Scientist: The target is a DUF4351 domain-containing protein from Cyanophyceae, possibly just one domain of it. Its sequence is MNLSQAYLEWEQQTELRGVEIGKEQERREIVENLLLARFGELDSQLAAIIPPILNLPATEYASLLLQFSSWSCEELLARFE

The starting antibody Fv, numbered sequentially along each chain, is VH: QVQLVQSGAEVKKPGSSVKVSCKASGGTFSSQHISWVRQAPGQGLEWMGWILTFFSITNYAQKFQGRVIITADESSNTAYMELNSLKSEDTAVYYCAKNHKPSPTEDTYTYGLVPDIWGQGTMVTVSS VL: DIVLTQTPLSLPVSLGDQASISCRSSQSVVFSSGNTYLHWYLQKPGQSPKLLIYKVSNLESGVPDRFSGSGSGTDFTLKISRVEAEDLGVYFCSQKNPKIYITFGAGTKLELK

Co-folded model of the target and the binder:
């Protein structure tokens, strides 16, 4: 195996992994910061519903975000816990 | 590491307005809480408000409600604070600050609004 | 608004002294979750404030372990076990209340005798 070829394969895999991790981290940070802005803190109960929120279909995710001003802690916990 | 770089010092007359900029470098600015805090000469710190960038969700201290406008421009990674109807008591250094983000572990999801990374400050002098 | 009262306003010290700064809030700063958003900053001359301690007792990364924070309810304390020259400046306590407002204490100036 050519060292040049092995280096290029490593570089491509590292970049793809970095981009995907960055996208997921950004989506998580958005939800974290919205919960913080809405409720004043991000406690362990609210943190536990982040993965299910991130797993919503795109249209449901968008709909949830558009309804930010009407979020209730009790309703979100009931829906996603 | 994100750095916040603010616009330069300004001298203003009473009754005018000032708009201070706060540009993020070395990282993303999108969907972040940015606070504005001022400090009059020889005085303590006074929180003015915050914005959650991208969504433009704002919260203003009651003292500044109606006089302060906090905005952000996502394309330039820049937040702005505009203070209207300036008076001599508005003479201060104006800081922008980004919230603290604890080390990522499973047991640190107890965030609060804690200004951590601060800009260098912008001196605004209001004099006739 | 929650008022934070710091004492003393000026604290003259010699290097190597222990130092203790008090912050008292006009009302409880505890969220229903049990979390207390009471923080400490140091502002050195000509510099922006620097976060030292968040949520009462958690040291920010890079802050030496000679700093500690404690307290509950309305009474909070920052301690320095051995003051060094780099510790001189003005210390502020800060809080975030459940209505998402931030306030600061008036500051305590740590200065050489």

Where is the site?

Colleague: Mainly on the target's helix around Glu29 to Phe39 and the loop from Gly40 to Asp43. Every structure and binding outcome here is a computed prediction, with nothing measured.

Scientist: How does affinity change with heavy-chain Leu52→Ala and light-chain Tyr37→Ala?

Colleague: Predicted affinity falls sharply, and no reliable pose emerges. Leu52, in CDR-H2, rests against target Asn33 and Leu34, while Tyr37, in CDR-L1, hydrogen-bonds to target Glu41. Alanine probably reaches neither patch, though either loss could dominate.

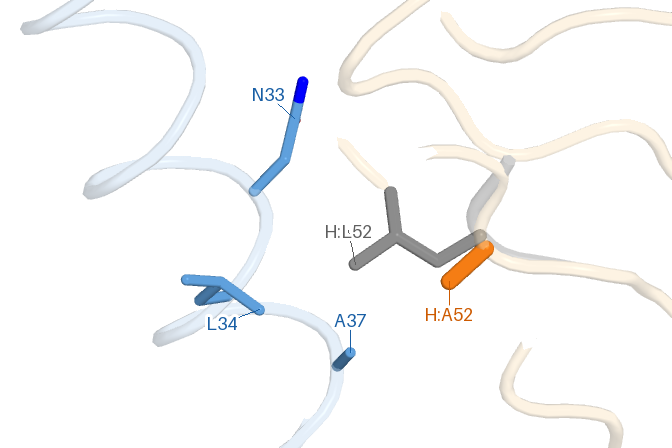
Heavy-chain Leu52→Ala is overlaid on the earlier pose near target Asn33, Leu34 and Ala37, with old side chain gray, new orange and target blue. Dashes in these pictures mark polar contacts in a single prediction; the discussion ignores those that don't recur across predictions.

Scientist: Where does heavy-chain Gln32→Lys with Tyr111→Lys stand against the best design so far?

Colleague: Behind it, by prediction. In CDR-H1, Lys32 turns a glancing contact into a salt bridge with target Glu29. But in CDR-H3, Lys111 loses the tyrosine's packing and backbone hydrogen bond with target Leu42, and the pose shifts. That loss may outweigh the new charge pair.

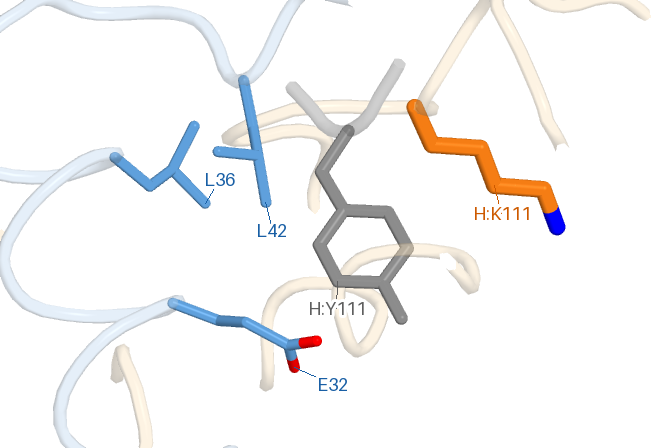
Heavy-chain Tyr111→Lys appears with target Glu32, Leu36 and Leu42.

Scientist: Up, down or flat after heavy-chain Gly112→Tyr and light-chain Phe31→Asn?

Colleague: Far down in the model, with no trustworthy pose. Gly112, in CDR-H3, just brushes target Leu36 and Gly40, where a ring may not fit. Asparagine also removes the CDR-L1 ring that covers target Gly40 and Glu41.

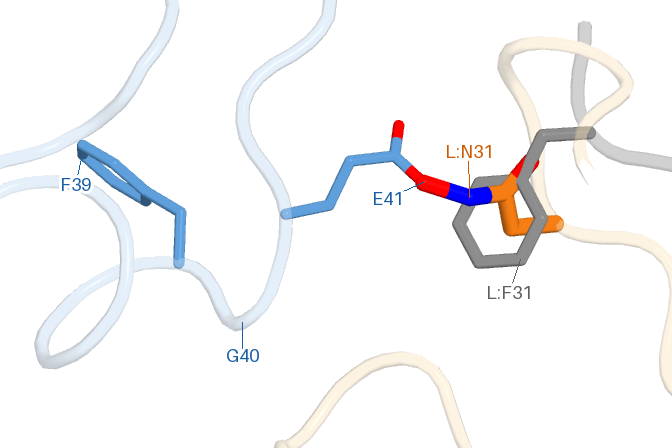
Light-chain Phe31→Asn appears with target Phe39, Gly40 and Glu41.

Scientist: Would you rate heavy-chain Ser31→Asp with Thr110→Ala positive, negative or null?

Colleague: Strongly negative, most likely, and the predicted placement is uncertain. Ser31, in CDR-H1, and Thr110, in CDR-H3, hydrogen-bond through their backbones to target Asn33 and Leu42, respectively. Aspartate might be repelled by target Glu29, and alanine might loosen the loop.

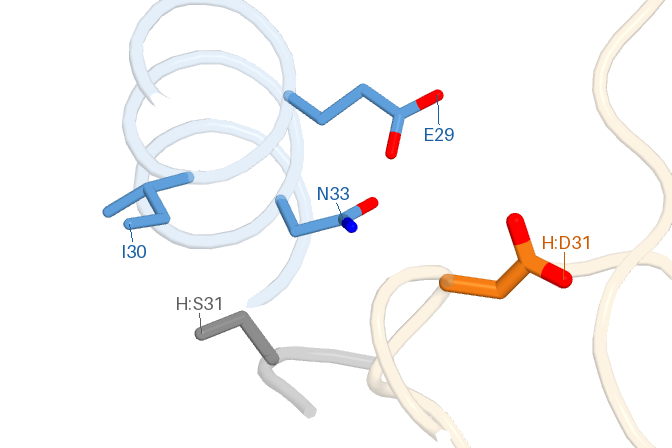
Heavy-chain Ser31→Asp is overlaid on the earlier pose near target Glu29, Ile30 and Asn33.

Scientist: Is heavy-chain Gln32→Leu with Tyr109→Val worse than the best design so far?

Colleague: Yes, it is predicted to be far worse, without a dependable pose. Tyr109, in CDR-H3, hydrogen-bonds to target Arg28 and leans on Ala47. Valine cannot make that side-chain bond, and leucine puts a hydrophobic group beside target Glu29 and Asn33. Either could contribute.

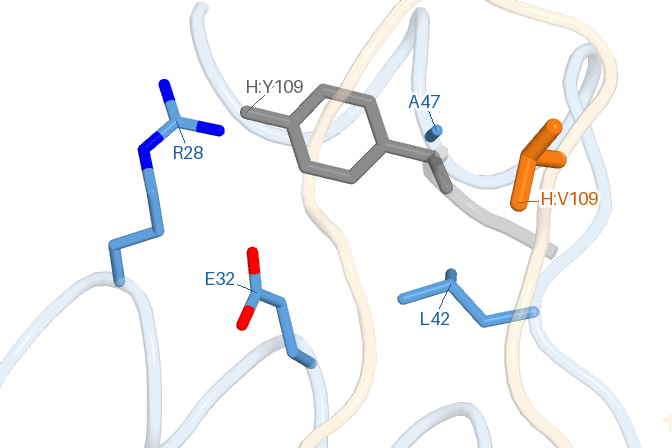
Heavy-chain Tyr109→Val is overlaid on the earlier pose near target Arg28, Glu32, Leu42 and Ala47.

Scientist: What do heavy-chain Ile57→Phe and light-chain Phe31→Tyr do?

Colleague: Predicted affinity falls. Phe57, in CDR-H2, keeps isoleucine's contact with target Phe68, but light-chain Tyr31 no longer settles on target Gly40 and Glu41. That suggests even an added hydroxyl is unwelcome there.

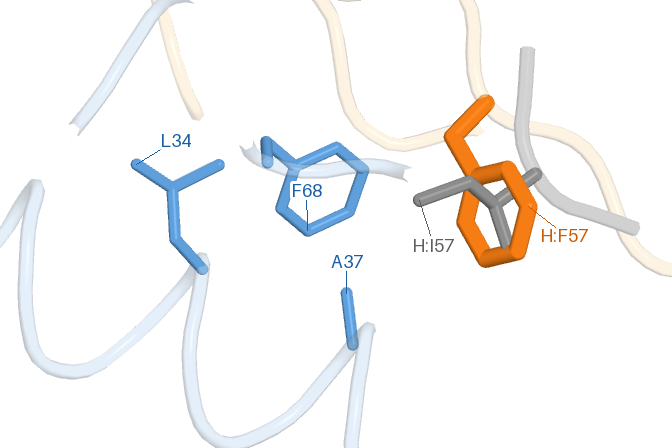
Heavy-chain Ile57→Phe appears with target Leu34, Ala37 and Phe68.

Scientist: Where do heavy-chain Tyr111→Ala and light-chain Tyr37→Gly leave us?

Colleague: Far behind in the predictions, with no convincing pose. These substitutions strip the rings from neighboring target residues, Leu42 and Glu41, probably leaving that loop poorly held.

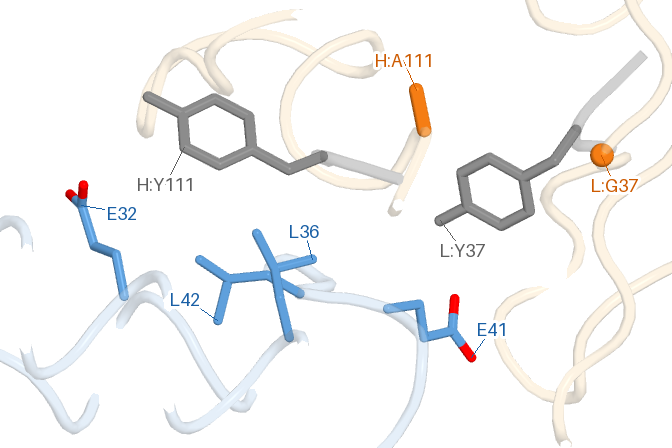
Heavy-chain Tyr111→Ala and light-chain Tyr37→Gly appear with target Glu32, Leu36, Glu41 and Leu42.

Scientist: Which way does binding go with heavy-chain Ile57→Arg and Thr110→Leu?

Colleague: Steeply down, as modelled, and the pose is unresolved. Arginine replaces a hydrophobic contact on target Phe68 with a positive charge near target Arg38. Leucine might disturb the backbone pairing with target Leu42, but the effects cannot be separated.

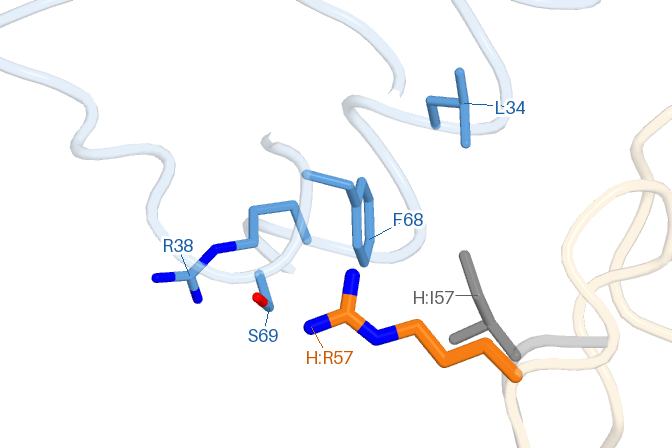
Heavy-chain Ile57→Arg is overlaid on the earlier pose near target Leu34, Arg38, Phe68 and Ser69.

Scientist: How would you rate heavy-chain Thr110→Gln with light-chain Ile100→Val?

Colleague: Null, most likely, for predicted affinity. Gln110 loses the backbone bond and only grazes target Leu42. In CDR-L3, the shorter Val100 trades packing on target Gly40 for faint contact with it and Ala37. The contacts don't explain why this costs so little. The starting design remains the best so far.

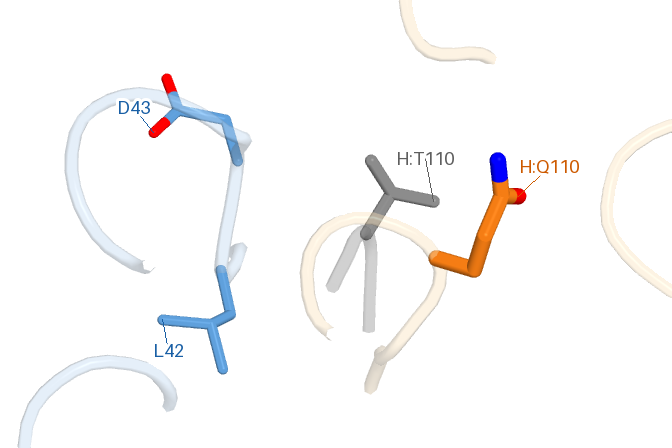
Heavy-chain Thr110→Gln appears with target Leu42 and Asp43.

Scientist: Is binding worse with heavy-chain Ser31→Asn and Phe54→Leu?

Colleague: No, it is predicted to be better. Asn31 keeps the backbone bond to target Asn33, adds side-chain hydrogen bonds to that residue and Glu29's backbone, and packs against Ile30 and Asn33. Its neutral amide can both donate and accept. In CDR-H2, Leu54 reaches target Ile30, where phenylalanine had no lasting contact. Either may help, and both carry forward.

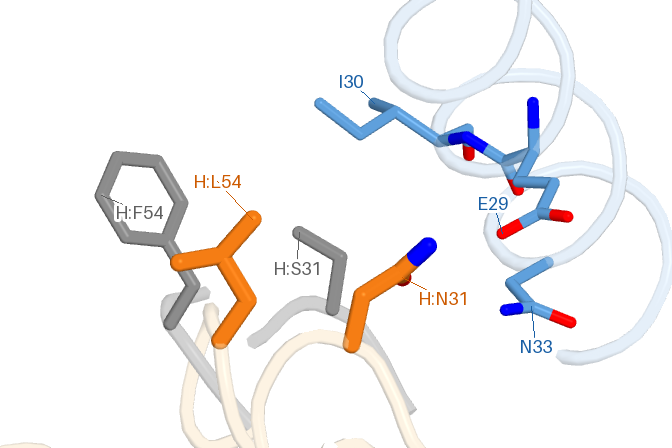
Heavy-chain Ser31→Asn and Phe54→Leu appear with target Glu29, Ile30 and Asn33.

Scientist: What follows from heavy-chain His33→Phe and light-chain Ile102→Thr?

Colleague: Predicted affinity rises. In CDR-H1, Phe33 gives up histidine's hydrogen bond to the backbone of target Asn33 but still covers Asn33, Leu36 and Ala37. A nonpolar ring may suit that largely hydrophobic patch. Position 102, in CDR-L3, makes no persistent contact either way. Heavy-chain Leu52, Lys101 and Tyr111 lose contacts with target Leu34, Glu32 and Leu36, respectively, so contacts alone don't explain the gain. Both substitutions stay.

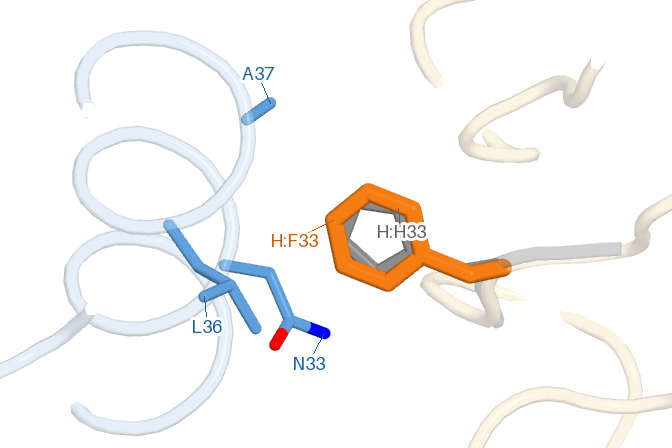
Heavy-chain His33→Phe appears with target Asn33, Leu36 and Ala37, the old binder overlaid on the new pose.

Scientist: Where does light-chain Lys96→His with Tyr101→Gln stand against the best design so far?

Colleague: Ahead, according to the model. Both sit in CDR-L3. His96 preserves lysine's hydrogen bond to the backbone of target Gly40, and neither residue at 101 holds the target. Heavy-chain Tyr111 regains target Leu36 and light-chain Ile100 picks up target Phe39, so the benefit may be indirect, through better-seated loops. Both are kept.

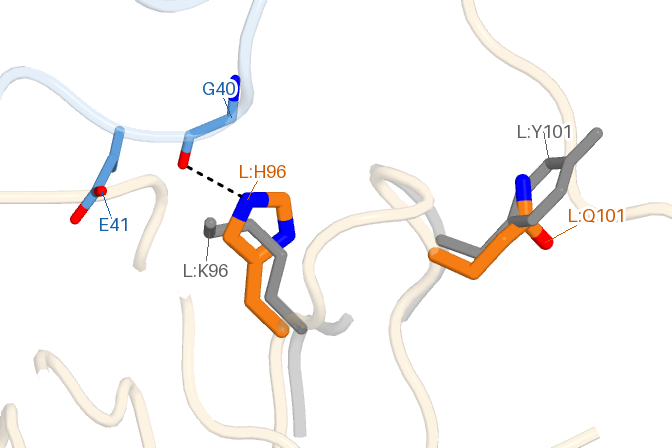
Light-chain Lys96→His and Tyr101→Gln appear with target Gly40 and Glu41.

Scientist: Up, down or flat with heavy-chain Tyr109→Asn and light-chain Ile100→Leu?

Colleague: Flat, as predicted. Tyr109 by now pairs its backbone with target Asp43, whereas Asn109 only skims that region. Leu100 exchanges target Phe39 for Leu36 and Ala37, and heavy-chain Thr110 gains target Ser44. Those gains may offset losses that include heavy-chain Lys101's salt bridge to target Glu29 and light-chain His96's hydrogen bond. Neither substitution is kept.

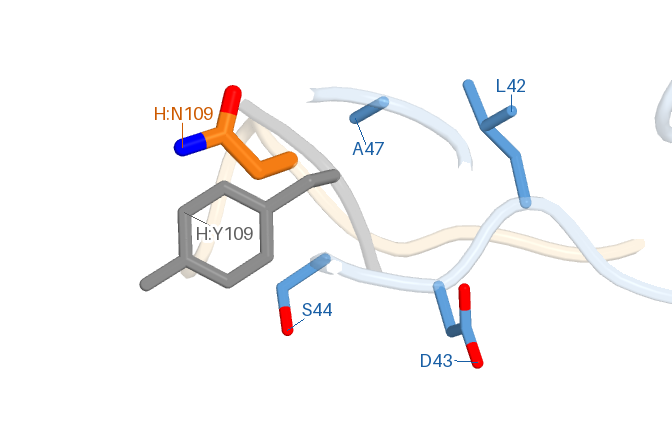
Heavy-chain Tyr109→Asn appears with target Leu42, Asp43, Ser44 and Ala47.

Scientist: What is your rating for light-chain Ser33→Lys with Tyr37→Leu?

Colleague: Strongly negative for predicted affinity. Both CDR-L1 hydroxyls hydrogen-bond to target Glu41, and both bonds vanish. Lys33 finds no stable partner despite the acidic residues nearby, Leu37 scarcely reaches target Gly40, and light-chain Phe31 loses its packing too. Glu41 seems to need well-placed donors more than an opposite charge.

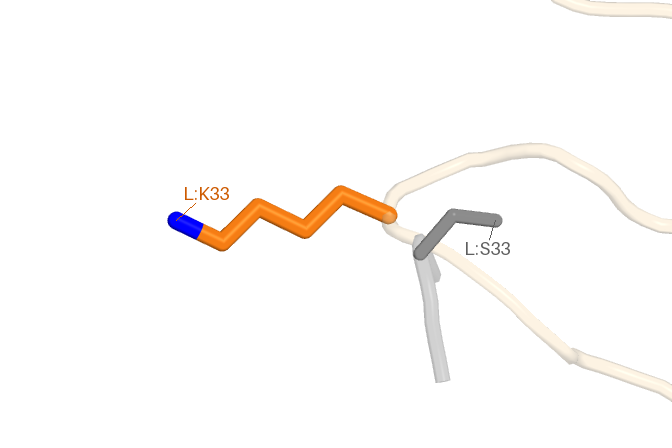
Light-chain Ser33→Lys is shown with the old binder overlaid on the new pose and no target residue near enough to draw.

Scientist: Is heavy-chain Phe33→Leu with Tyr109→Phe worse than the best design so far?

Colleague: Yes, the prediction is worse. Leu33 retains target Leu36 but loses Asn33 and Ala37, suggesting that a flat ring spans this patch better. Phe109 touches target Ala47 but lacks the backbone bond to Asp43. The pair is not kept.

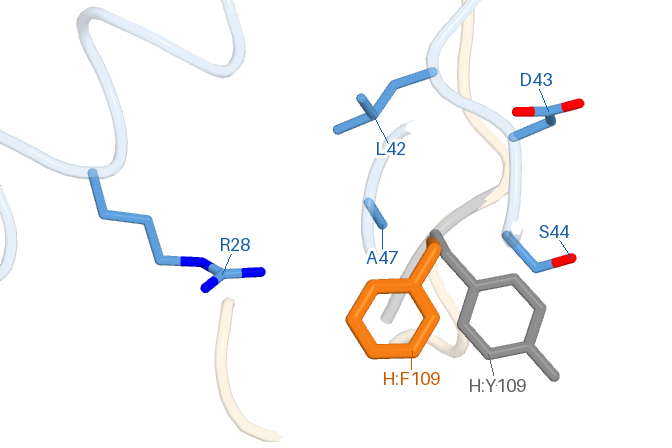
Heavy-chain Tyr109→Phe appears with target Arg28, Leu42, Asp43, Ser44 and Ala47.

Scientist: Which design is best overall?

Colleague: The one carrying heavy-chain Ser31→Asn, His33→Phe and Phe54→Leu with light-chain Lys96→His, Tyr101→Gln and Ile102→Thr. It is predicted to bind far better than the start, with a confidently modelled interface. Its sequence is VH: QVQLVQSGAEVKKPGSSVKVSCKASGGTFSNQFISWVRQAPGQGLEWMGWILTLFSITNYAQKFQGRVIITADESSNTAYMELNSLKSEDTAVYYCAKNHKPSPTEDTYTYGLVPDIWGQGTMVTVSS VL: DIVLTQTPLSLPVSLGDQASISCRSSQSVVFSSGNTYLHWYLQKPGQSPKLLIYKVSNLESGVPDRFSGSGSGTDFTLKISRVEAEDLGVYFCSQHNPKIQTTFGAGTKLELK

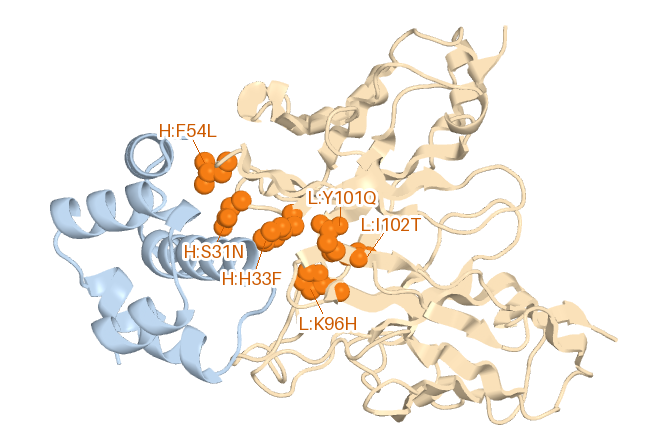
The whole final complex shows the target in pale blue, the binder in pale orange and the substituted side chains as orange spheres.

Scientist: So what does this target want from a binder?

Colleague: Along its helix, the predictions favor a neutral amide at heavy-chain 31 and an aromatic ring at heavy-chain 33. Hydrophobic heavy-chain Leu54, Phe55 and Ile57 together cover target Leu3, Ala6, Trp10, Ile30, Leu34 and Phe68, flanked by heavy-chain Trp50 and Leu52, while heavy-chain Lys101 pairs with target Glu29.

At the target's loop, they favor backbone pairing from heavy-chain 109 to 111, with Tyr111's ring on target Leu36 and Leu42. Target Glu41 takes hydrogen bonds from light-chain Ser33, Asn35 and Tyr37, with Phe31 packed alongside, and target Gly40 takes one from light-chain His96.

They disfavor replacing heavy-chain Tyr111 or light-chain Phe31 and Tyr37, and probably adding charge at heavy-chain 31 or 57 or bulk at heavy-chain 112. Heavy-chain 109 and 110 and light-chain 100 tolerate some changes. Every step pairs two substitutions, so each single-position preference remains an inference.